# Designing a minibinder against a Streptomyces prevent-host-death protein

The target is a prevent-host-death protein from Streptomyces.

Target sequence: MPISLRAAALRTALERAADEPARLLATPHGIRVYVTAPTDPAAWGRTIAALNSADGWGSTDSSGRTEVWAQIDDEVNP

Starting minibinder: NSAFDEFLSKEEIEREMRANLRLMRQFEEMMEEAEEEIRRRREEEEGEEEEEEIEELRRILAELLEMAYFAKRNYARLLRALRRQ

Here is the predicted structure of the unmutated complex.
């Protein structure tokens, strides 16, 4: 599945911040990038910088594990 | 940004709210620990290297505060999405 340069940069930034591979999910509105929420403050500083570059961000609970996600909206619509 | 919340189920919204609350508590705990560490270092040791470490802890506190605002904003967004259900 092709992804934009912006989404690829976001994936790279989040993988570096979280020190783990990111999960990508195609949505009707664009691409979401998920990583496990960091547990230390320095990693959080890097992570929030990446999250702030996205079009939207949030968190979710996956069976007691906290994940954070960022979304890059699809720019090819109107 | 409400566009990506429009299609979340009630269960998905509740999961995100639960995770968001967990993050808020985590940030508060990390801030408390950093403040205590600054206080401890000032009482026990002095020196140029110690001041650099205290400044790093202060920078971390500023980032944690920003993250707490992030979490509060997301919680409010999720609450609005839940009310639209």
């Amino acid at each position: 599945m092709p992804i934009s340069l912006r989404a690829a940069a976001l994936r790279t930034a989040l993988e570096r911040a979280a020190d783990e591979p990111a999960r990508l999910l195609a949505t009707p509105h664009g691409i979401r990038v998920y990583v496990t929420a960091p547990t230390d403050p320095a990693a959080w500083g890097r992570t929030i910088a990446a999250l702030n570059s996205a079009d939207g961000w949030g968190s979710t609970d996956s069976s007691g594990r906290t994940e954070v996600w960022a979304q890059i909206d699809d720019e090819v619509n109107p | 940004n409400s566009a990506f919340d429009e299609f979340l189920s009630k269960e998905e919204i509740e999961r995100e709210m639960r995770a968001n609350l967990r993050l808020m508590r985590q940030f508060e705990e990390m801030m408390e620990e950093a403040e205590e560490e600054i206080r401890r270092r000032r009482e026990e040791e002095e020196g140029e290297e110690e001041e650099e470490e205290i400044e790093e802890l202060r920078r971390i506190l500023a980032e944690l505060l920003e993250m707490a605002y992030f979490a509060k904003r997301n919680y409010a967004r999720l609450l609005r999405a839940l009310r639209r259900q």

None of these binders has been made or tested, so every structure and binding effect here is a prediction.

## The binder's N-terminal loop and first helix

Step 1. Applied to the starting design, mutating alanine 3 to glutamine is predicted to be binding-neutral. Ala3, in the binder's N-terminal loop, has no lasting contact with the target, and the longer glutamine only grazes the target's His29. The starting design remains the running best.

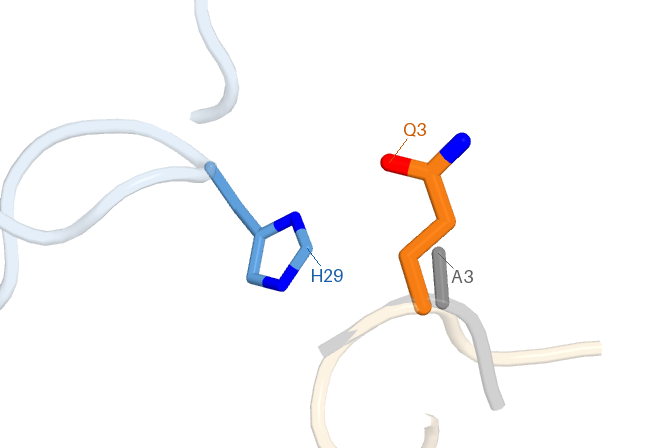
Alanine 3 to glutamine near His29, with the old side chain in gray, the new one in orange and target residues in blue. The close-ups each come from a single predicted structure, whose polar contacts are dashed; the text counts only contacts that most of the models share.

Step 2. If glutamate 16 is changed to aspartate, predicted binding is far better. In the first helix, Glu16 forms a salt bridge with the target's Arg32 and lies against Ser59 and Thr60. The shorter aspartate gives up the bridge and hydrogen-bonds to Thr60, while the backbone of the binder's Phe4 now bonds to Arg32. The gain may come from this wider rearrangement as much as from the new side chain. Asp16 joins the running best.

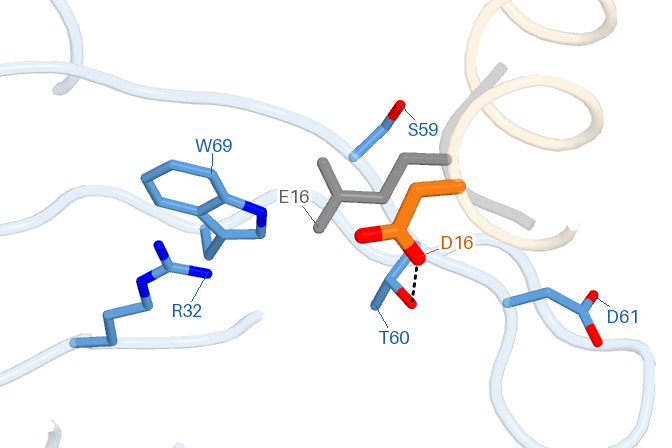
Glutamate 16 to aspartate, with the target's Arg32, Ser59, Thr60, Asp61 and Trp69.

Step 3. After mutation of phenylalanine 27 to valine, the binder is expected to hold the target far more loosely than the running best does. Phe27, further along the first helix, rests against the target's Trp44, and with valine no reliable bound structure emerges. A short, branched side chain probably cannot cover the tryptophan as a ring does, and it suits a helix less well. Phe27 stays.

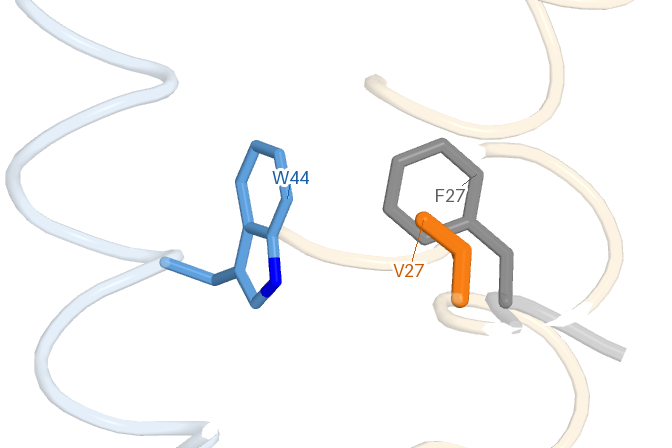
Phenylalanine 27 to valine beside the target's Trp44.

Step 4. Applied to the running best, changing phenylalanine 7 to lysine is predicted to disfavor binding strongly. The loop's Phe7 leans on the target's Thr27 and Pro28, whereas lysine finds no stable partner, and the bond from the binder's Phe4 backbone to the target's Arg32 disappears. The ring may help seat the loop in a way a flexible, charged chain cannot. Phe7 is kept.

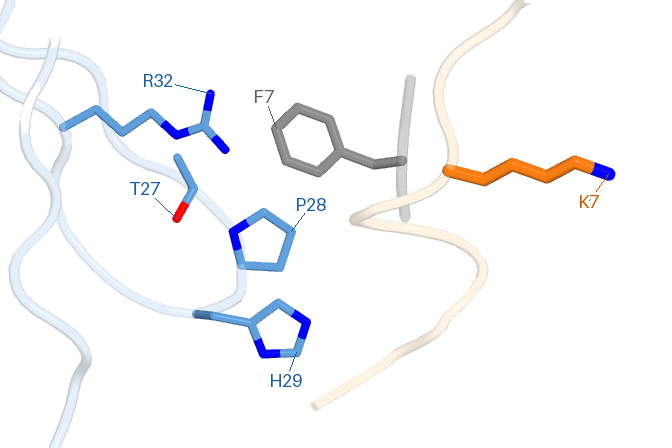
Phenylalanine 7 to lysine, with the target's Thr27, Pro28, His29 and Arg32.

## The second helix and the loop near His29

Step 5. If alanine 71 becomes glutamate, modelled binding is much poorer. Ala71, in the second helix, only skims the target's Trp57. Glutamate presses against that ring, but the binder's Glu66 loses its contact with the target's Ile48 and its hydrogen bond to Asn52, and the Phe4 backbone lets go of Arg32. A larger, charged group here plausibly nudges the helix out of place. Ala71 stays.

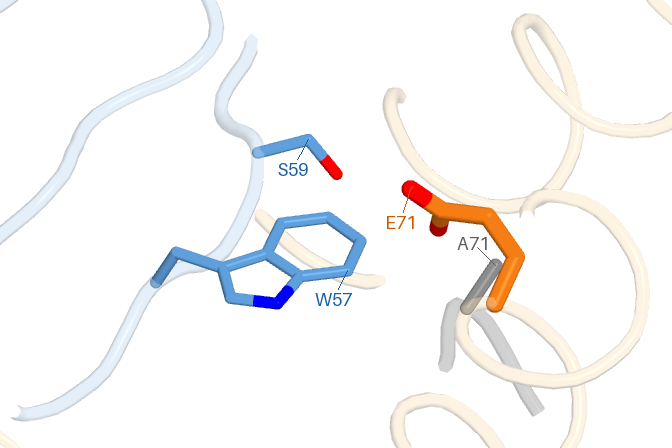
Alanine 71 to glutamate near the target's Trp57 and Ser59.

Step 6. After three mutations in the second helix, isoleucine 60 to phenylalanine, methionine 67 to lysine and alanine 68 to lysine, the binder is predicted to grip more tightly than the running best. Phe60 meets the target's Pro41, as isoleucine did. Met67 lies against the target's Trp44, Ile48 and Trp57; Lys67 leaves Trp44, adds Leu51 and hydrogen-bonds to Asn52. Position 68 makes no persistent contact before or after.

Lysine seems well suited to position 67, since its hydrocarbon stem can cover nonpolar residues while its amine reaches a polar one. Still, no mutation is tried alone, so the credit belongs to the set, and all three are carried forward.

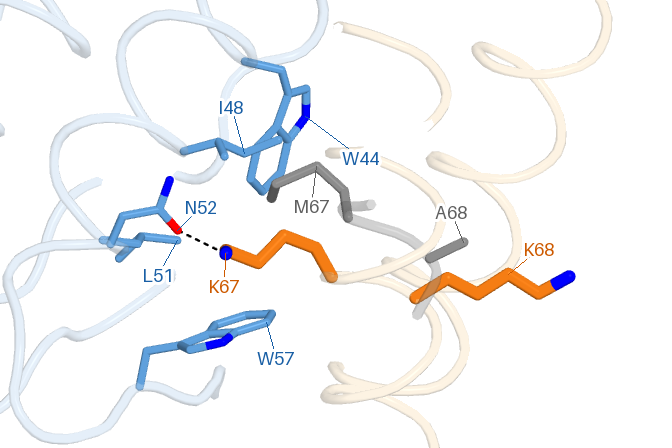
Methionine 67 to lysine and alanine 68 to lysine, with the target's Trp44, Ile48, Leu51, Asn52 and Trp57.

Step 7. Applied to the new running best, mutating alanine 3 to phenylalanine is computed to be binding-neutral. The ring settles against the target's His29, which alanine does not reach, and the binder's Phe60 picks up the target's Gly45. As with glutamine, extra contact from this loop position brings no clear benefit, so Ala3 remains.

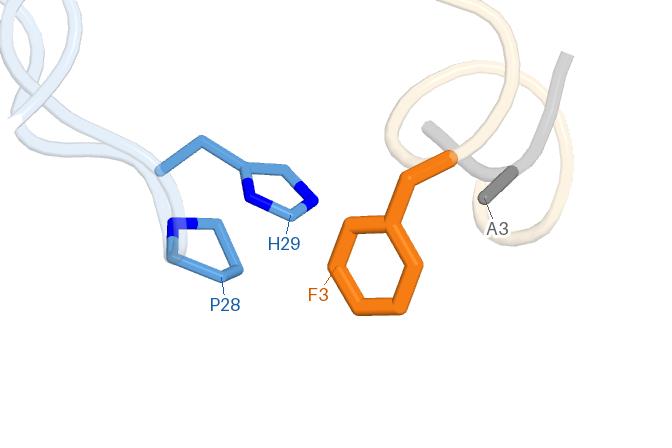
Alanine 3 to phenylalanine beside the target's Pro28 and His29.

Step 8. If asparagine 74 is changed to glutamine, binding is expected to be better. Asn74, in the second helix, hydrogen-bonds to the backbone of the target's Trp57, yet the longer glutamine holds no regular contact. The binder's Asn20 also loses its hydrogen bonds to the target's Ser59, while Phe60 gains Gly45. These contacts do not explain the improvement, though glutamine's greater liking for helices may contribute. Gln74 enters the running best.

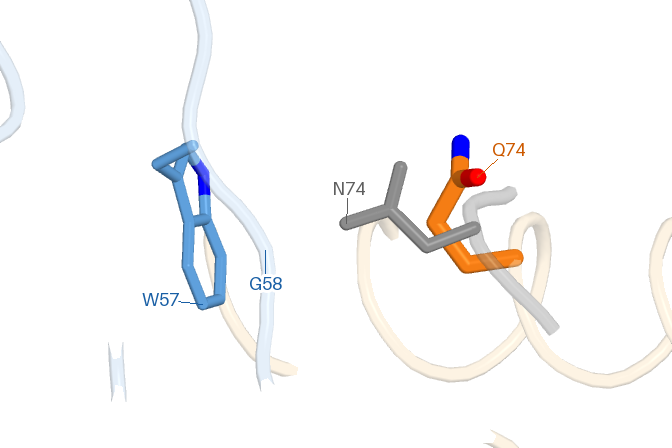
Asparagine 74 to glutamine near the target's Trp57 and Gly58.

Step 9. After mutation of phenylalanine 4 to arginine, the binder is predicted to hold on about as tightly as the running best. Phe4 now sits against the target's His29, and arginine instead brings a positive charge near the target's Arg32. Neither the lost ring nor the like charges cost much, perhaps because the loop can adjust. Phe4 is retained.

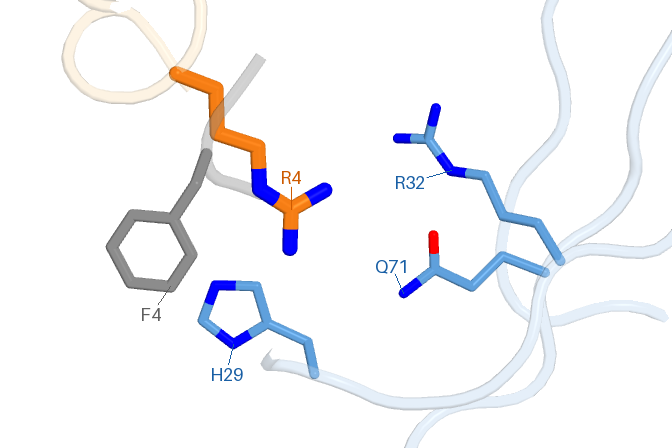
Phenylalanine 4 to arginine, with the target's His29, Arg32 and Gln71.

Step 10. Applied together to the running best, phenylalanine 4 to asparagine, phenylalanine 60 to tyrosine and glutamate 63 to valine are predicted to disfavor binding heavily. The variant has no dependable bound structure. In the running best, Phe4 touches the target's His29, Phe60 covers Pro41, Trp44 and Gly45, and Glu63 lies along Ile48 and hydrogen-bonds to Asn52. Tyrosine's hydroxyl may fit poorly on that nonpolar patch, and valine cannot make glutamate's bond, but the causes cannot be separated. None of the three is kept.

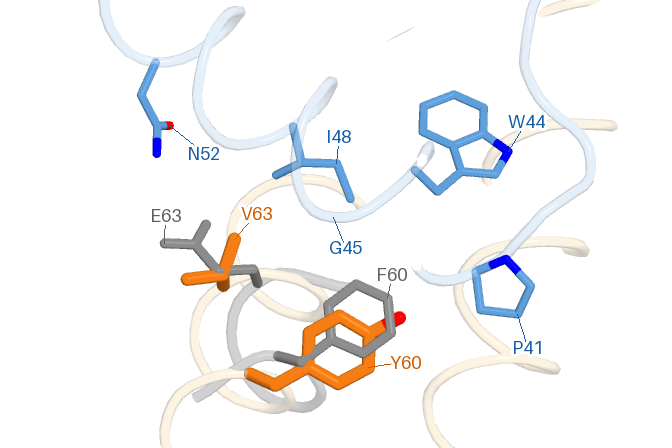
Phenylalanine 60 to tyrosine and glutamate 63 to valine, with the target's Pro41, Trp44, Gly45, Ile48 and Asn52.

## The edge and center of the interface

Step 11. If serine 9 becomes threonine, predicted binding is comparable. Neither side chain engages the target from this loop position, so the added methyl group probably has little to act on. Ser9 stays.

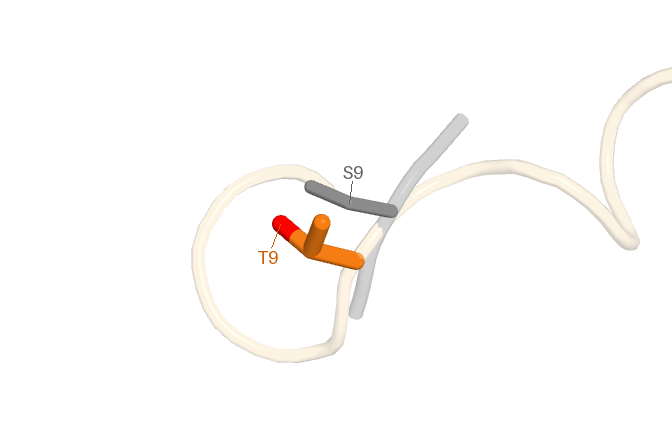
Serine 9 to threonine, with no target residue near enough to draw.

Step 12. After mutation of serine 2 to asparagine, the binder's modelled hold is about as tight as that of the running best. This exchanges one small polar residue for another at the tip of the loop, where neither has a consistent partner on the target. Ser2 stays.

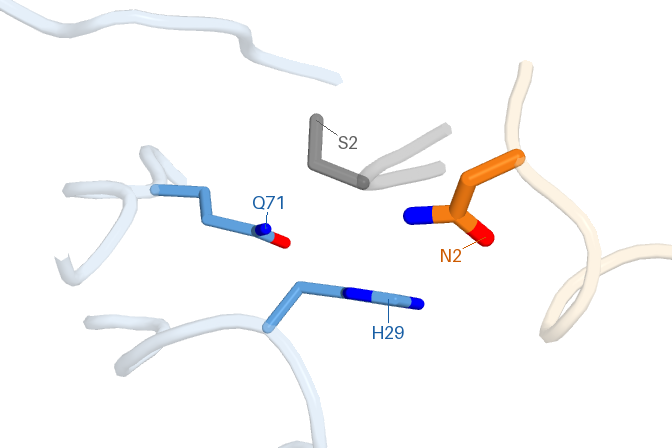
Serine 2 to asparagine near the target's His29 and Gln71, with the old binder laid onto the new pose.

Step 13. Applied to the running best, the combination of serine 2 to threonine, arginine 15 to histidine and lysine 67 to methionine is predicted to disfavor binding sharply. Position 2 still makes no lasting contact. In the first helix, Arg15 lies against the target's Asp61, which the shorter histidine hardly reaches. Met67 keeps the target's Ile48 and Trp57 but loses Leu51 and the hydrogen bond to Asn52. Positions 15 and 67 are the likelier causes, though neither is isolated, and the set is dropped.

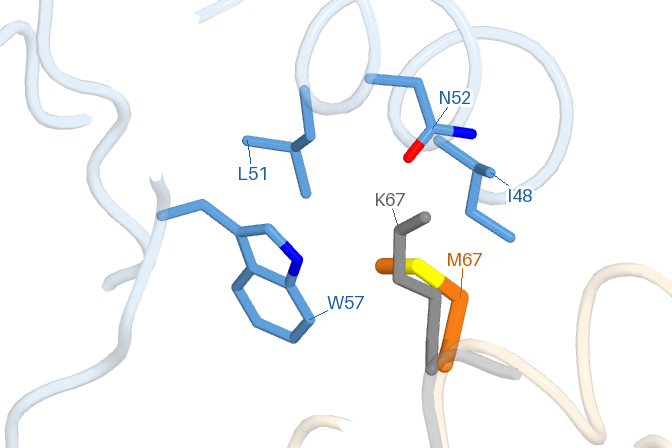
Lysine 67 to methionine, with the target's Ile48, Leu51, Asn52 and Trp57.

Step 14. If arginine 15 to threonine, leucine 23 to proline and glutamine 26 to tryptophan are made together, binding is expected to be far poorer. No trustworthy complex emerges. Besides Arg15's contact with the target's Asp61, the mutations remove Leu23, which nestles among the target's Trp44, Trp57, Ser59, Thr66 and Val68. They also remove Gln26, which hydrogen-bonds to Trp44 and the Pro38 backbone. Proline could well break the first helix, and tryptophan may be too bulky, but the blame cannot be divided. The running best is unchanged.

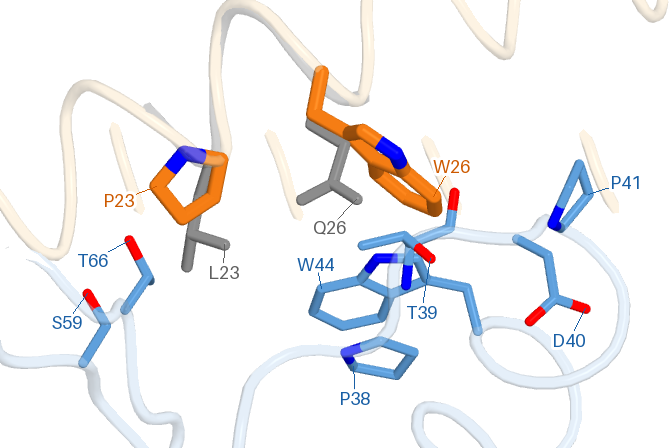
Leucine 23 to proline and glutamine 26 to tryptophan, laid onto the earlier design's pose, with target residues including Pro38, Trp44, Ser59 and Thr66.

## Contacts along the target's strands

Step 15. After mutation of alanine 19 to glycine, the binder is predicted to hold on about as tightly as the running best. Ala19, in the first helix, rests on the target's Ser59 and Thr60. Glycine instead makes a backbone hydrogen bond to Ser59, and the binder's Arg15 bonds backbone to backbone with the target's Asp61. These gains may offset the lost methyl group and glycine's weaker helix preference. Ala19 is kept.

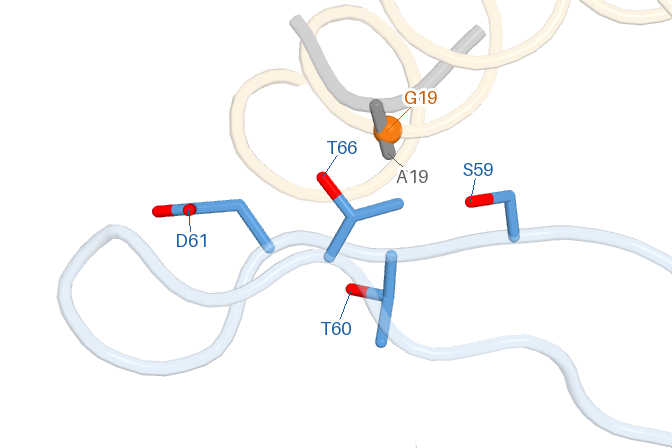
Alanine 19 to glycine, with the target's Ser59, Thr60, Asp61 and Thr66.

Step 16. Applied to the running best, changing leucine 23 to tyrosine is computed to disfavor binding strongly. Leucine fits between the target's Trp44 and the strand residues Trp57, Ser59, Thr66 and Val68, whereas tyrosine yields no credible bound structure. Its long ring and polar tip probably do not fit that space. This mutation stands alone, so it shows that position 23 itself matters. Leu23 stays.

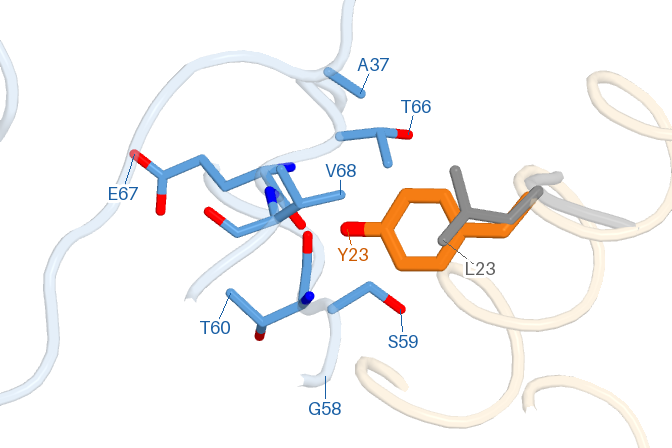
Leucine 23 to tyrosine, laid onto the earlier design's pose, with target residues including Ala37, Ser59, Thr66 and Val68.

Step 17. If aspartate 16 is returned to glutamate, predicted binding is comparable. The hydrogen bond to the target's Thr60 gives way to the original salt bridge with Arg32, and the side chain still touches Thr60. Aspartate's large advantage in step 2 therefore seems to depend on the surrounding design, which has since changed. Asp16 remains.

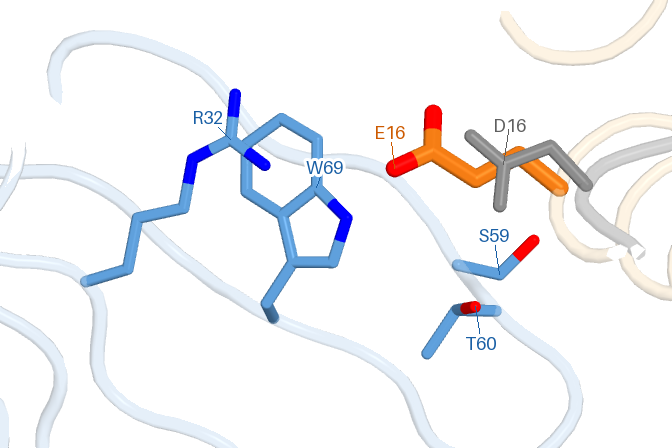
Aspartate 16 to glutamate, with the target's Arg32, Ser59, Thr60 and Trp69.

Step 18. After phenylalanine 4 to arginine, methionine 30 to leucine and phenylalanine 70 to glutamate, the binder is expected to hold the target about as tightly as the running best. Arg4 takes over the contact with the target's His29, and Leu30 covers Pro41 and Trp44 as methionine does. In the second helix, Glu70 lies against the target's Trp57 like the ring it replaces and adds a hydrogen bond to it. Each substitute preserves its contacts, which may explain the even result. The set is not carried forward.

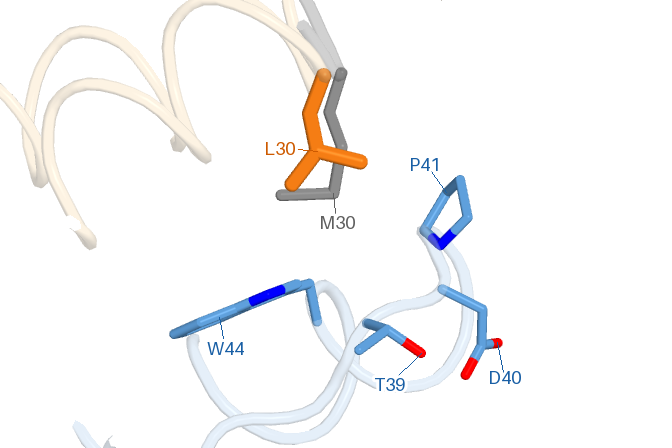
Methionine 30 to leucine, with the target's Thr39, Asp40, Pro41 and Trp44.

## What this target wants from a binder

The best design overall is the one from step 8. It differs from the start by Asp16, Phe60, Lys67, Lys68 and Gln74, and it is predicted to bind far better, with a confidently modelled interface.

Final sequence: NSAFDEFLSKEEIERDMRANLRLMRQFEEMMEEAEEEIRRRREEEEGEEEEEEIEELRRFLAELLEKKYFAKRQYARLLRALRRQ

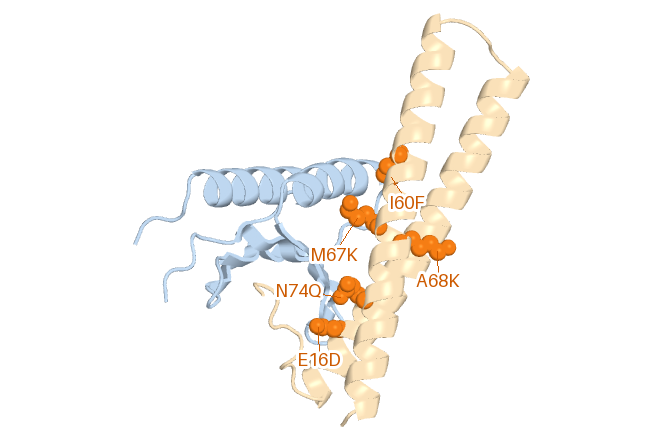
The final complex, with the target in pale blue, the binder in pale orange and the side chains that differ from the start as orange spheres.

The predictions favor a well-fitted nonpolar center around the target's Trp44 and Pro41. The binder supplies a compact leucine at 23, an aromatic ring at 27, methionine or perhaps leucine at 30, and phenylalanine at 60. Positions 23 and 27 have the clearest evidence, since a single mutation at either greatly weakens predicted binding.

Around that center, the favored design uses long side chains with polar tips. Gln26 bonds to the target's Trp44 and Pro38 backbone, while Glu63 and Lys67 cross Ile48 to reach Asn52, although these positions are only changed in groups. Along the target's strands, the binder's Arg15, Arg18 and Arg22 gather at Asp61, the latter two in salt bridges. An acidic residue at 16 and a small one at 19 lie beside the target's Ser59 and Thr60. Glutamine is preferred to asparagine at 74, for reasons the contacts leave open.

The predictions argue against tyrosine at 23, valine at 27, lysine at 7 and glutamate at 71, and general chemistry warns against proline within the first helix. Loop positions 2, 3, 4 and 9 accept the single mutations tried but gain nothing from them. Here the predictions favor preserving the fit of the two helices over simply adding contacts.